# Fitting a nanobody to a GIY-YIG domain

The site on this GIY-YIG domain-containing protein from Pseudomonadota mixes acidic loops with hydrophobic side chains from strands and a helix. A binder must cover the greasy parts without stranding polar groups away from water.

Target: MANEDRIIAVYMMANRKQGALYTGVTSHLVQRVWQHREGIFGGFTQKYGCKTLVWYELHDEISTAIAREKSLKSYRRKNKINLITERNPDWKDLWFEITG

Starting nanobody: QVQLVETGGGLVQAGGSLRLSCAASGRTSSRYLMAWFRQAPGTEREFVALITSKGNTFYADSVKGRFVISRDNDKNMAYLQMNSLKSEDTAIYYCGARDLYSSGSFLRAEGYSYWGQGTQVTVSS

Computed backbone of the complex, before any changes:
Amino acid sequence: MANEDRIIAVYMMANRKQGALYTGVTSHLVQRVWQHREGIFGGFTQKYGCKTLVWYELHDEISTAIAREKSLKSYRRKNKINLITERNPDWKDLWFEITG
Amino acid sequence: QVQLVETGGGLVQAGGSLRLSCAASGRTSSRYLMAWFRQAPGTEREFVALITSKGNTFYADSVKGRFVISRDNDKNMAYLQMNSLKSEDTAIYYCGARDLYSSGSFLRAEGYSYWGQGTQVTVSS
């Protein structure tokens, strides 16, 4: 019941290849990324147009995801870019990986 | 290094229920994500449901409310309880597994590293 339709993840949104980066955490990845894409989540991603999901990492528990998000937010920009590029060298929009 | 075996398929009348089982063995991991896919003739494998080791689930819209995925980590088993079966649920059902942290889509077959042989589910009118 409480665990249904939950995809817990840490994720990064960008406005372009090697552009502005937003790091977030969520228990409902599909819904949250959709909100960023539609510009209705607000904040940084709305202000800078970060509508492309460029990286994500699934987690089993929200507590581990929150800890990972905190760690990633302390990364230097270069290290965030390296993390994204390792898994997604073309910085493709990964929306279709999480929606089918 | 991980082997998956599905059981529980068969013939069932529309409106009926069936429970599929998937036994995992080998180098299993507590962080493996397990999923059910299905394939009807002439189609690609279609996502049905997934479950994480902590019990978080996600369902395809076509089965939401009718199917329930569950798992027993101590027995390395995953289950798919299929209720209110329809003729369009007829397919070979496959159990798949992937590392939780793997890249690639968890809603597409290409994102999964290990597969069972499949079990046939046939829903008659």
């Amino acid at each position: 019941m409480a665990n249904e339709d939950r995809i817990i993840a840490v994720y990064m949104m960008a406005n372009r290849k090697q552009g502005a980066l937003y790091t977030g955490v969520t228990s409902h990845l599909v819904q949250r990324v959709w909100q960023h894409r539609e510009g209705i989540f607000g904040g940084f991603t709305q202000k800078y147009g970060c509508k492309t999901l460029v990286w994500y990492e699934l987690h089993d528990e929200i507590s581990t995801a929150i800890a990972r998000e905190k760690s990633l937010k302390s990364y230097r920009r270069k290290n965030k870019i390296n993390l994204i590029t390792e898994r997604n060298p073309d910085w493709k929009d990964l929306w279709f990986e999480i929606t089918g | 290094q991980v082997q998956l075996v599905e059981t529980g398929g068969g013939l069932v009348q529309a409106g009926g229920s069936l429970r599929l089982s998937c036994a995992a063995s080998g180098r299993t991991s507590s962080r493996y994500l397990m999923a059910w896919f299905r394939q009807a003739p002439g189609t690609e494998r279609e996502f049905v449901a997934l479950i994480t080791s902590k019990g978080n689930t996600f369902y395809a819209d076509s089965v939401k409310g009718r199917f329930v995925i569950s798992r027993d980590n101590d027995k390395n088993m995953a289950y798919l309880q299929m209720n209110s079966l329809k003729s369009e649920d007829t397919a070979i059902y496959y159990c798949g597994a992937r590392d939780l942290y793997s890249s690639g889509s968890f809603l597409r077959a290409e994102g999964y590293s290990y597969w069972g042989q499949g079990t046939q589910v046939t829903v008659s009118s």

All structures and binding outcomes here are computed predictions, never assay measurements. Numbering is sequential along each chain, not an antibody scheme. Swapped residues are the binder's; the partners they touch are the target's.

## Gly55Asp/Leu100Ile/Leu107Phe

Q: In CDR2, Gly55 grazes Asn3. In CDR3, Leu100 rests on Leu58, His59 and Asp60, and Leu107 on Ile98, Thr99 and Gly100. How would these swaps change engagement?

A: Predicted engagement weakens sharply, with no reliable pose. Crowding is plausible, but no single swap can be blamed.

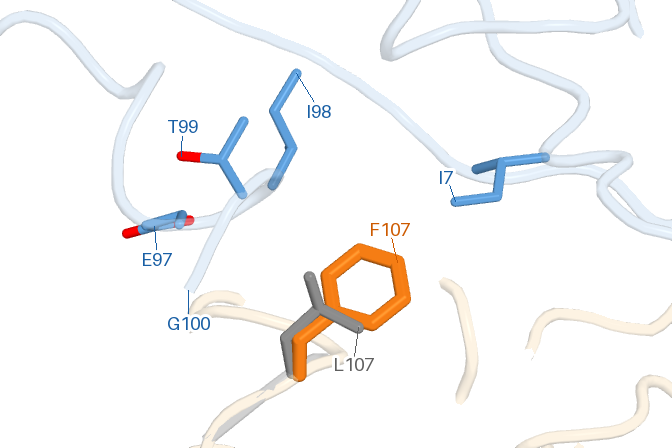
Leu107Phe overlaid on the earlier pose near Ile98, Thr99 and Gly100, with the old side chain gray, the new orange and the target blue. Each close-up shows one of several predicted models, with close polar atoms joined by dashes; the text counts only contacts that most of the models share.

## Arg31Lys/Leu107Glu

Q: Arg31 in CDR1 has no lasting contact; Leu107 covers Ile98 through Gly100. Keep, cut or indifferent?

A: Cut; predicted binding is far worse and the pose uncertain. A carboxylate may suit hydrophobic Ile98 poorly.

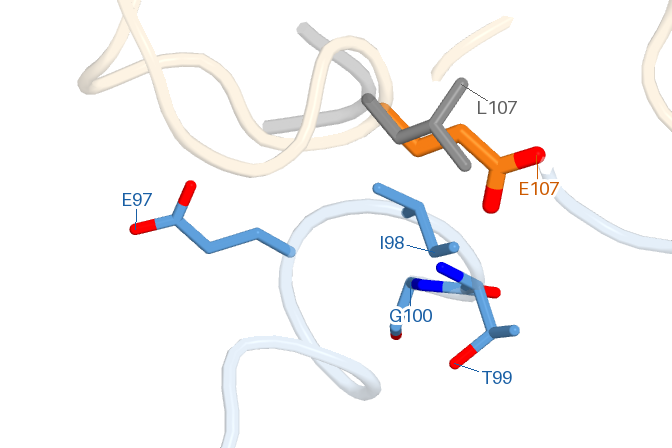
Leu107Glu overlaid on the earlier pose near Glu97 through Gly100.

## Ser30Pro/Tyr59His/Leu100Thr

Q: Ser30 in CDR1 has no regular partner, Tyr59 in CDR2 touches Glu4, and Leu100 covers Leu58 through Asp60. Does this design improve, impair or maintain binding?

A: It likely impairs it, and no dependable pose emerges. Threonine may offer the target's Leu58 too little nonpolar surface.

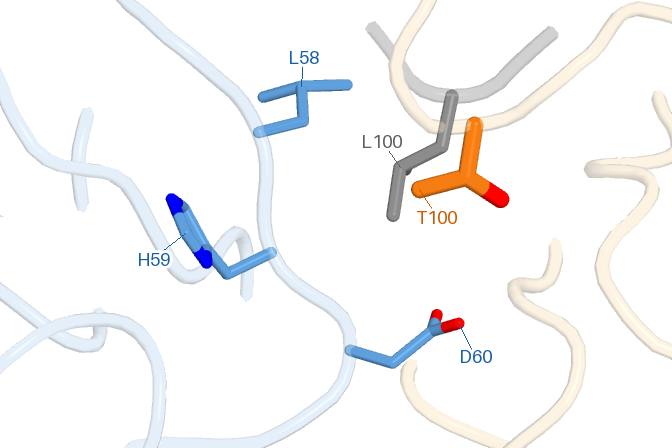
Leu100Thr beside target Leu58, His59 and Asp60.

## Leu100Val/Phe106Met

Q: Leu100 lies on Leu58 through Asp60, while CDR3's Phe106 nestles among Ile7, Tyr56, Leu58 and Ile98. Help, hindrance or neither?

A: A large predicted hindrance, leaving the pose unresolved. Both replacements are hydrophobic, so shape probably matters too.

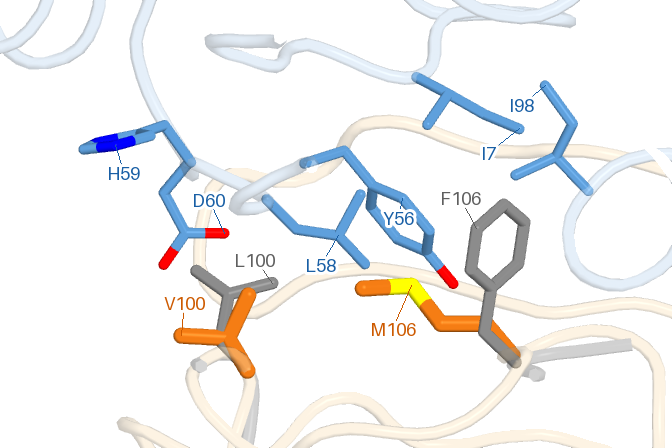
Leu100Val/Phe106Met overlaid on the earlier pose near target Ile7, Tyr56, Leu58 and Ile98.

## Tyr101Thr/Leu107Val

Q: CDR3's Tyr101 touches Leu58 and His59, and its backbone hydrogen-bonds to Arg87. Leu107 covers Ile98 through Gly100. How does engagement respond?

A: It strengthens in the model, making this the running best. Thr101 only brushes Arg87, Val107 keeps leucine's partners, and CDR2's hydrogen bonds rearrange along target Asn3 through Asp5. Smaller side chains may let CDR3 settle better.

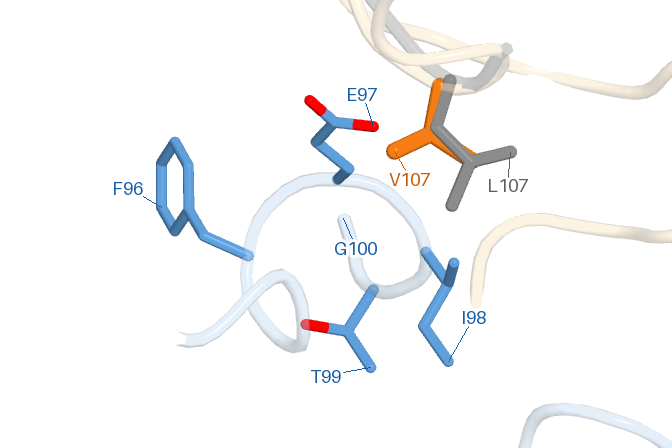
Leu107Val beside target Phe96 through Gly100.

## Ser105Thr

Q: Ser105 in CDR3 sits against Glu97 and hydrogen-bonds to its backbone. What is your call?

A: Cut; predicted binding drops steeply. Thr105 retains both contacts, though binder Thr57 loses a hydrogen bond to target Glu4. The contacts hardly explain the drop; perhaps the extra methyl strains the loop.

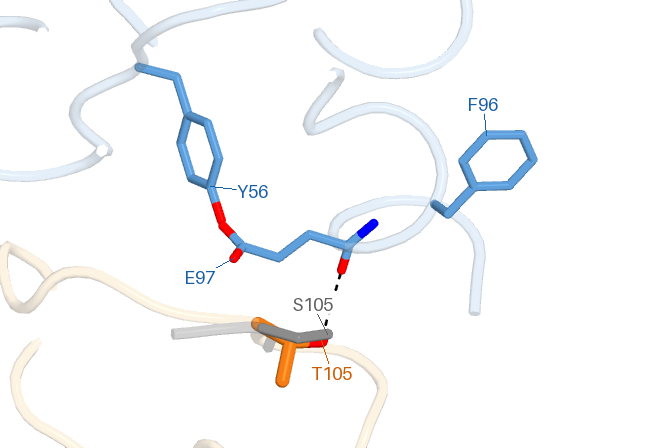
Ser105Thr near target Tyr56, Phe96 and Glu97.

## Lys54Met/Leu100Lys/Gly104Asn

Q: CDR2's Lys54 touches Asp60 and forms a salt bridge with Glu61. Leu100 covers Leu58 through Asp60, and CDR3's Gly104 skims Tyr56 and Glu97. Is binding improved, impaired or maintained?

A: Likely much impaired, with no trustworthy pose. Methionine cannot form the salt bridge, and lysine brings charge to a hydrophobic contact; either could contribute.

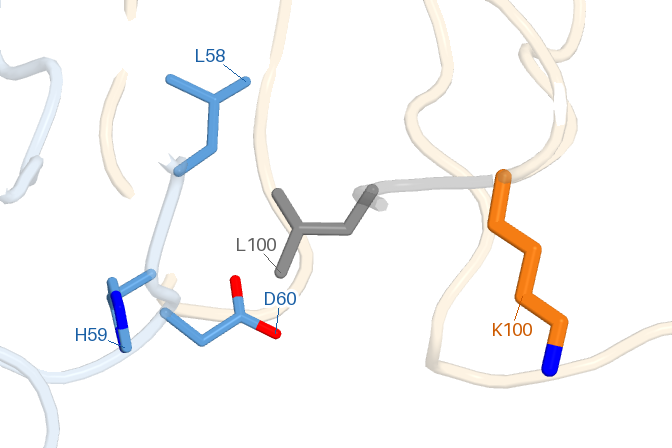
Leu100Lys overlaid on the earlier pose near target Leu58, His59 and Asp60.

## Gly104Asn/Phe106Leu

Q: Gly104 lightly touches Tyr56 and Glu97; Phe106 sits among Ile7, Tyr56, Leu58 and Ile98. Your verdict?

A: A major predicted hindrance, without a settled pose. Leucine may underfill the ring's space, or the loop may need glycine's flexibility.

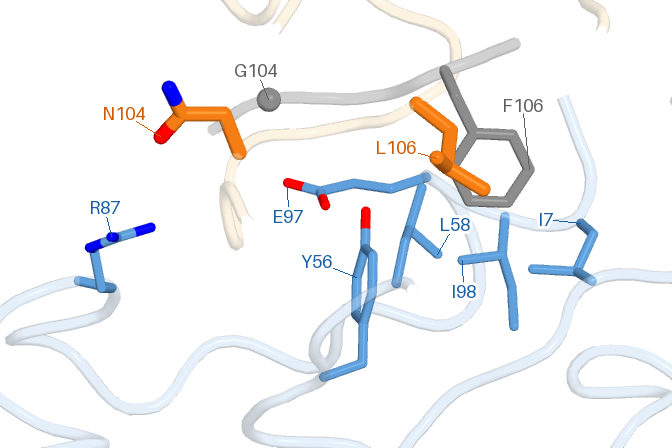
Gly104Asn/Phe106Leu near target Ile7, Tyr56, Leu58, Glu97 and Ile98.

## Ser103Pro

Q: In the running best, CDR3's Ser103 has no persistent target contact. How would proline change engagement?

A: It strengthens predicted engagement and is carried forward. Pro103 has no stable partner either, but binder Arg108 gains a hydrogen bond to the backbone of target Phe96. Proline may stiffen the loop in a useful shape.

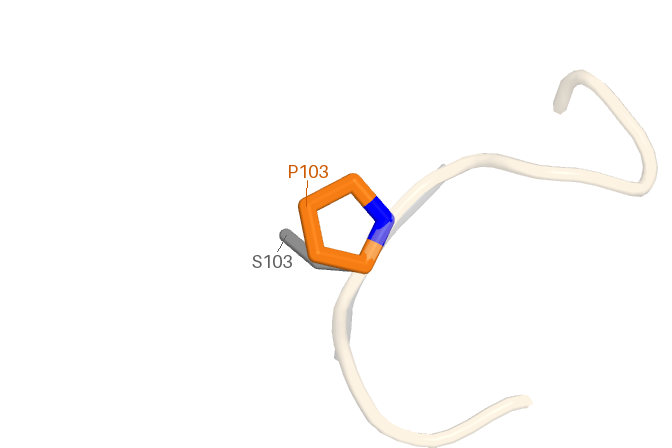
Ser103Pro, with no target residue close enough to draw.

## Ser105Arg/Val107Leu

Q: Ser105 hydrogen-bonds to Glu97's backbone, and Val107 covers Ile98 through Gly100. Keep, cut or indifferent?

A: Cut; modelled binding is much worse. Arg105 trades that bond for a salt bridge with Glu97, and Leu107 shifts onto Glu97 through Thr99. Binder Thr52 and Arg108 lose hydrogen bonds, although CDR2 gains others. The added bulk may displace the loops.

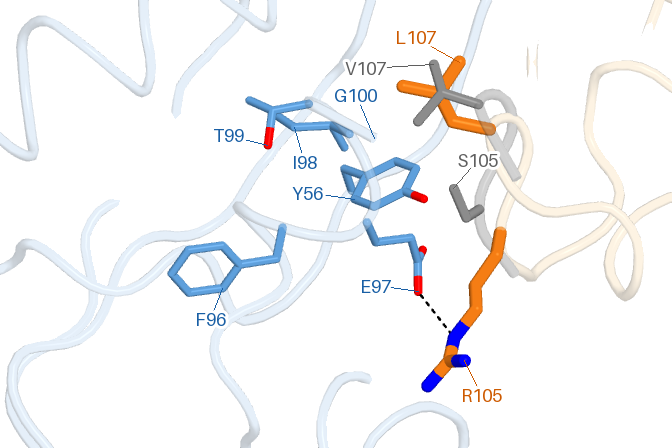
Ser105Arg/Val107Leu near target Phe96 through Gly100.

## Arg31Leu/Ser53Arg/Lys54Tyr

Q: Arg31 lacks a regular partner. In CDR2, Ser53 hydrogen-bonds to Asp60, and Lys54 touches Asp60 and pairs with Glu61. Will binding improve, suffer or hold?

A: It likely suffers badly, and the pose is uncertain. Moving the positive charge and adding bulk may spoil the fit to this acidic loop.

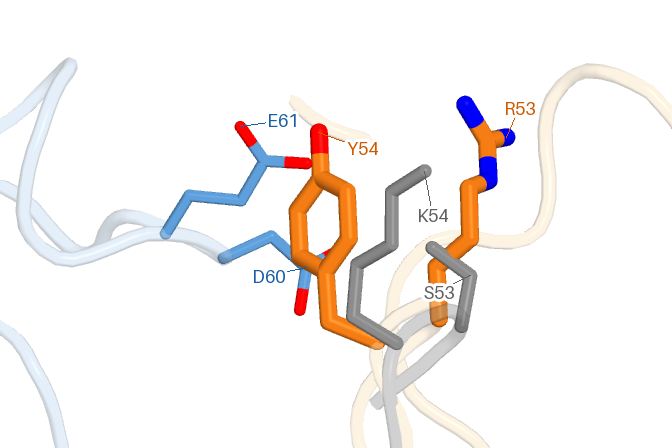
Ser53Arg/Lys54Tyr overlaid on the earlier pose near Asp60 and Glu61.

## Phe58Leu

Q: The binder's Phe58, in CDR2, lies against Asp5, Ile7 and Val30. Is leucine a help, a hindrance or neither?

A: Neither, really; predicted binding is about level, and the running best stands. Leucine keeps Asp5 and Ile7 but loses Val30, and a few contacts elsewhere lapse. The ring appears dispensable.

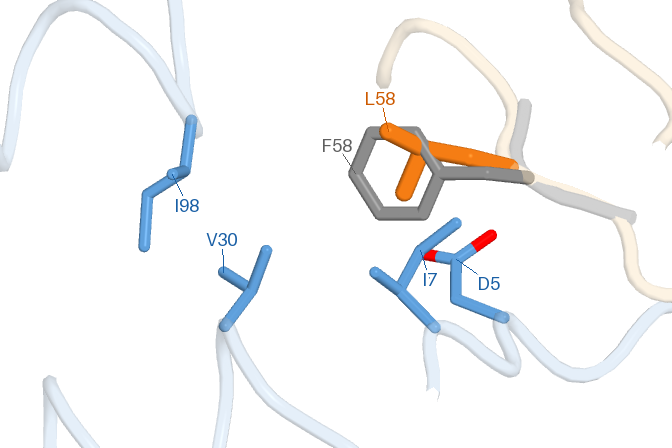
Phe58Leu beside target Asp5, Ile7 and Val30.

## Leu50Lys/Phe58Thr

Q: CDR2's Leu50 just reaches Ile7, while Phe58 touches Asp5, Ile7 and Val30. What happens to engagement?

A: It is predicted to weaken greatly, with no clear pose. Both swaps put polar groups near Ile7, probably eroding its hydrophobic cover.

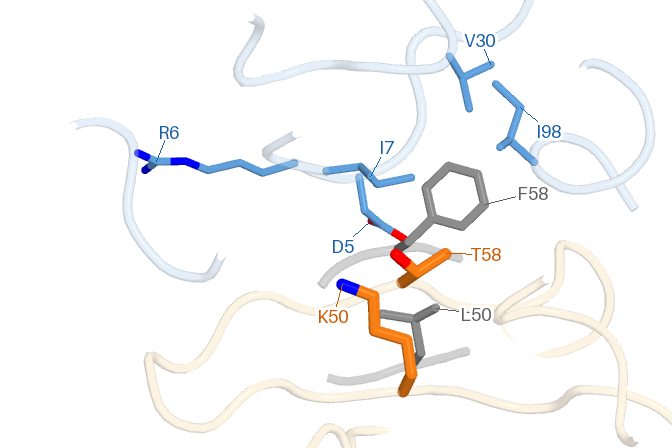
Leu50Lys/Phe58Thr near target Asp5, Ile7 and Val30.

## Tyr32Asp/Phe58Leu/Glu110Asp

Q: Neither Tyr32 in CDR1 nor Glu110 in CDR3 holds a target contact; Phe58 touches Asp5, Ile7 and Val30. Your call?

A: Keep; predicted binding improves, and all three swaps enter the running best. Binder Leu58 touches Asp5 and Ile7, while neither aspartate gains a partner. Val107 loses Gly100, and Arg108 its hydrogen bond. Phe58Leu alone was neutral, suggesting the aspartates contribute, though the contacts do not show how.

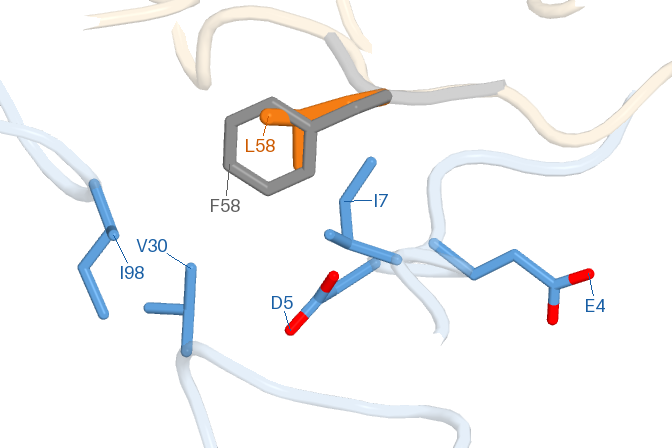
Phe58Leu near target Glu4, Asp5, Ile7 and Val30.

## Leu58Phe/Val107Leu

Q: Binder Leu58 touches Asp5 and Ile7; Val107 touches Ile98 and Thr99. Does restoring the original residues improve, impair or maintain binding?

A: It likely impairs it severely, even though Phe58 regains Val30, Leu107 reaches Gly100, and CDR2 adds backbone hydrogen bonds. Extra contacts need not mean a better fit. Since the swap at 58 was neutral alone, Leu107 is the likelier cause.

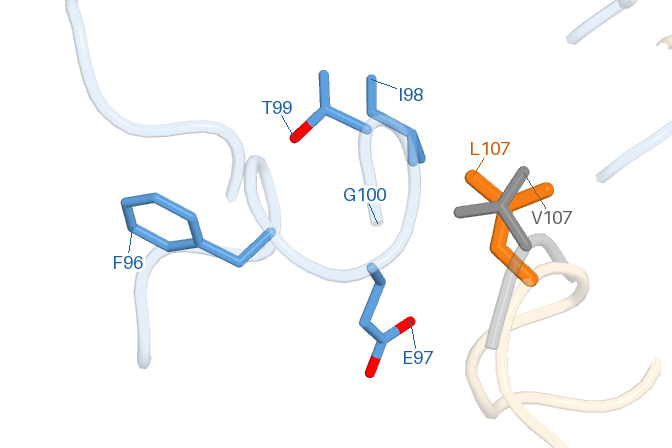
Val107Leu beside target Ile98, Thr99 and Gly100.

## Thr52Gln/Ser105Gln

Q: CDR2's Thr52 touches and hydrogen-bonds to Asp60; Ser105 bonds to Glu97's backbone. Would glutamines help, hinder or do neither?

A: They hinder heavily in the prediction, leaving no convincing pose. Glutamine can hydrogen-bond, but may overshoot partners this close.

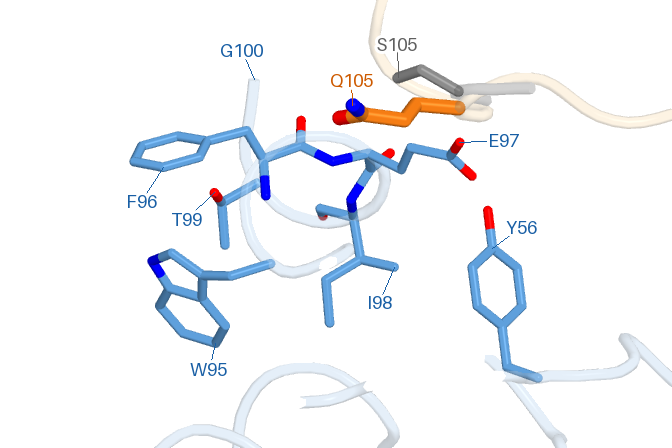
Ser105Gln overlaid on the earlier pose near Tyr56, Phe96 and Glu97.

## Asn56Leu

Q: CDR2's Asn56 leans on Arg6 and hydrogen-bonds to Asp60's side chain and backbone. How would leucine change engagement?

A: Predicted engagement falls sharply. Leu56 touches Ile8 and Asp60 but cannot replace the amide's hydrogen bonds. Binder Thr57 loses its backbone bond to target Arg6, while Pro103 gains contact with target Arg87. Similar size apparently cannot substitute for polarity.

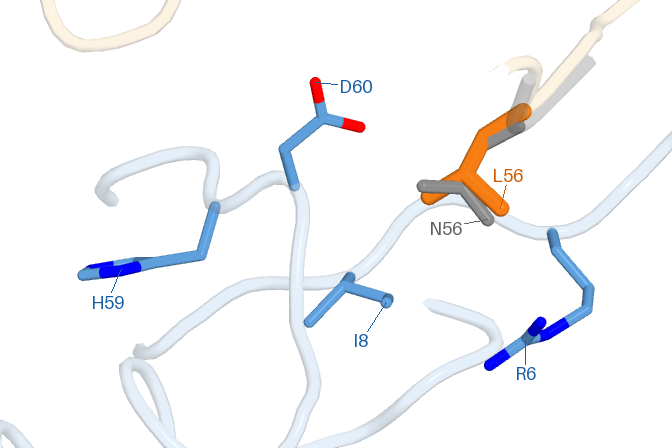
Asn56Leu among target Arg6, Ile8, His59 and Asp60.

## What the predictions favor

The best design carries Tyr32Asp/Phe58Leu/Tyr101Thr/Ser103Pro/Leu107Val/Glu110Asp. Its predicted binding is far better than the start's, with a confidently modelled interface.

Final nanobody: QVQLVETGGGLVQAGGSLRLSCAASGRTSSRDLMAWFRQAPGTEREFVALITSKGNTLYADSVKGRFVISRDNDKNMAYLQMNSLKSEDTAIYYCGARDLTSPGSFVRADGYSYWGQGTQVTVSS

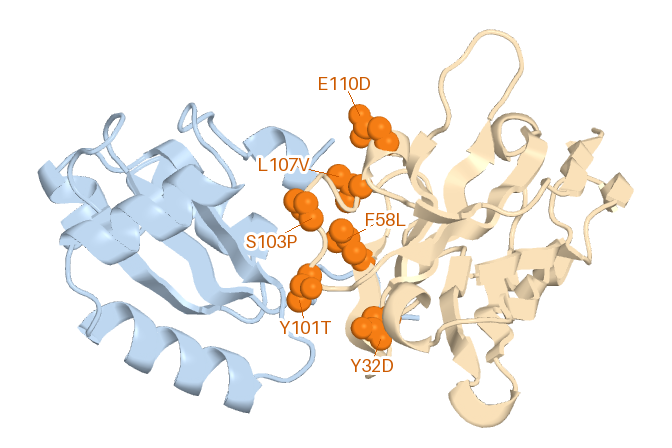
The final complex, with the target pale blue, the binder pale orange and changed side chains as orange spheres.

In CDR2, the predictions favor polar partners for the target's acidic loop: Thr52, Ser53 and especially Asn56 hydrogen-bonding to Asp60, and Lys54 pairing with Glu61. Binder Thr57 pairs backbones with target Arg6, and binder position 58 suits a hydrophobic residue against Ile7.

In CDR3, they favor Leu100 against target Leu58 and His59, Phe106 among Ile7, Tyr56, Leu58 and Ile98, and compact Val107 on Ile98 and Thr99. Gly104 and Ser105 supply close hydrogen bonds to target Tyr56 and Glu97, with Pro103 probably shaping the loop.

The clearest things to avoid are a hydrophobic replacement for binder Asn56 and even one extra methyl at Ser105. Replacing Leu100 or Phe106, or enlarging position 107, also looks risky, though those swaps always came with others.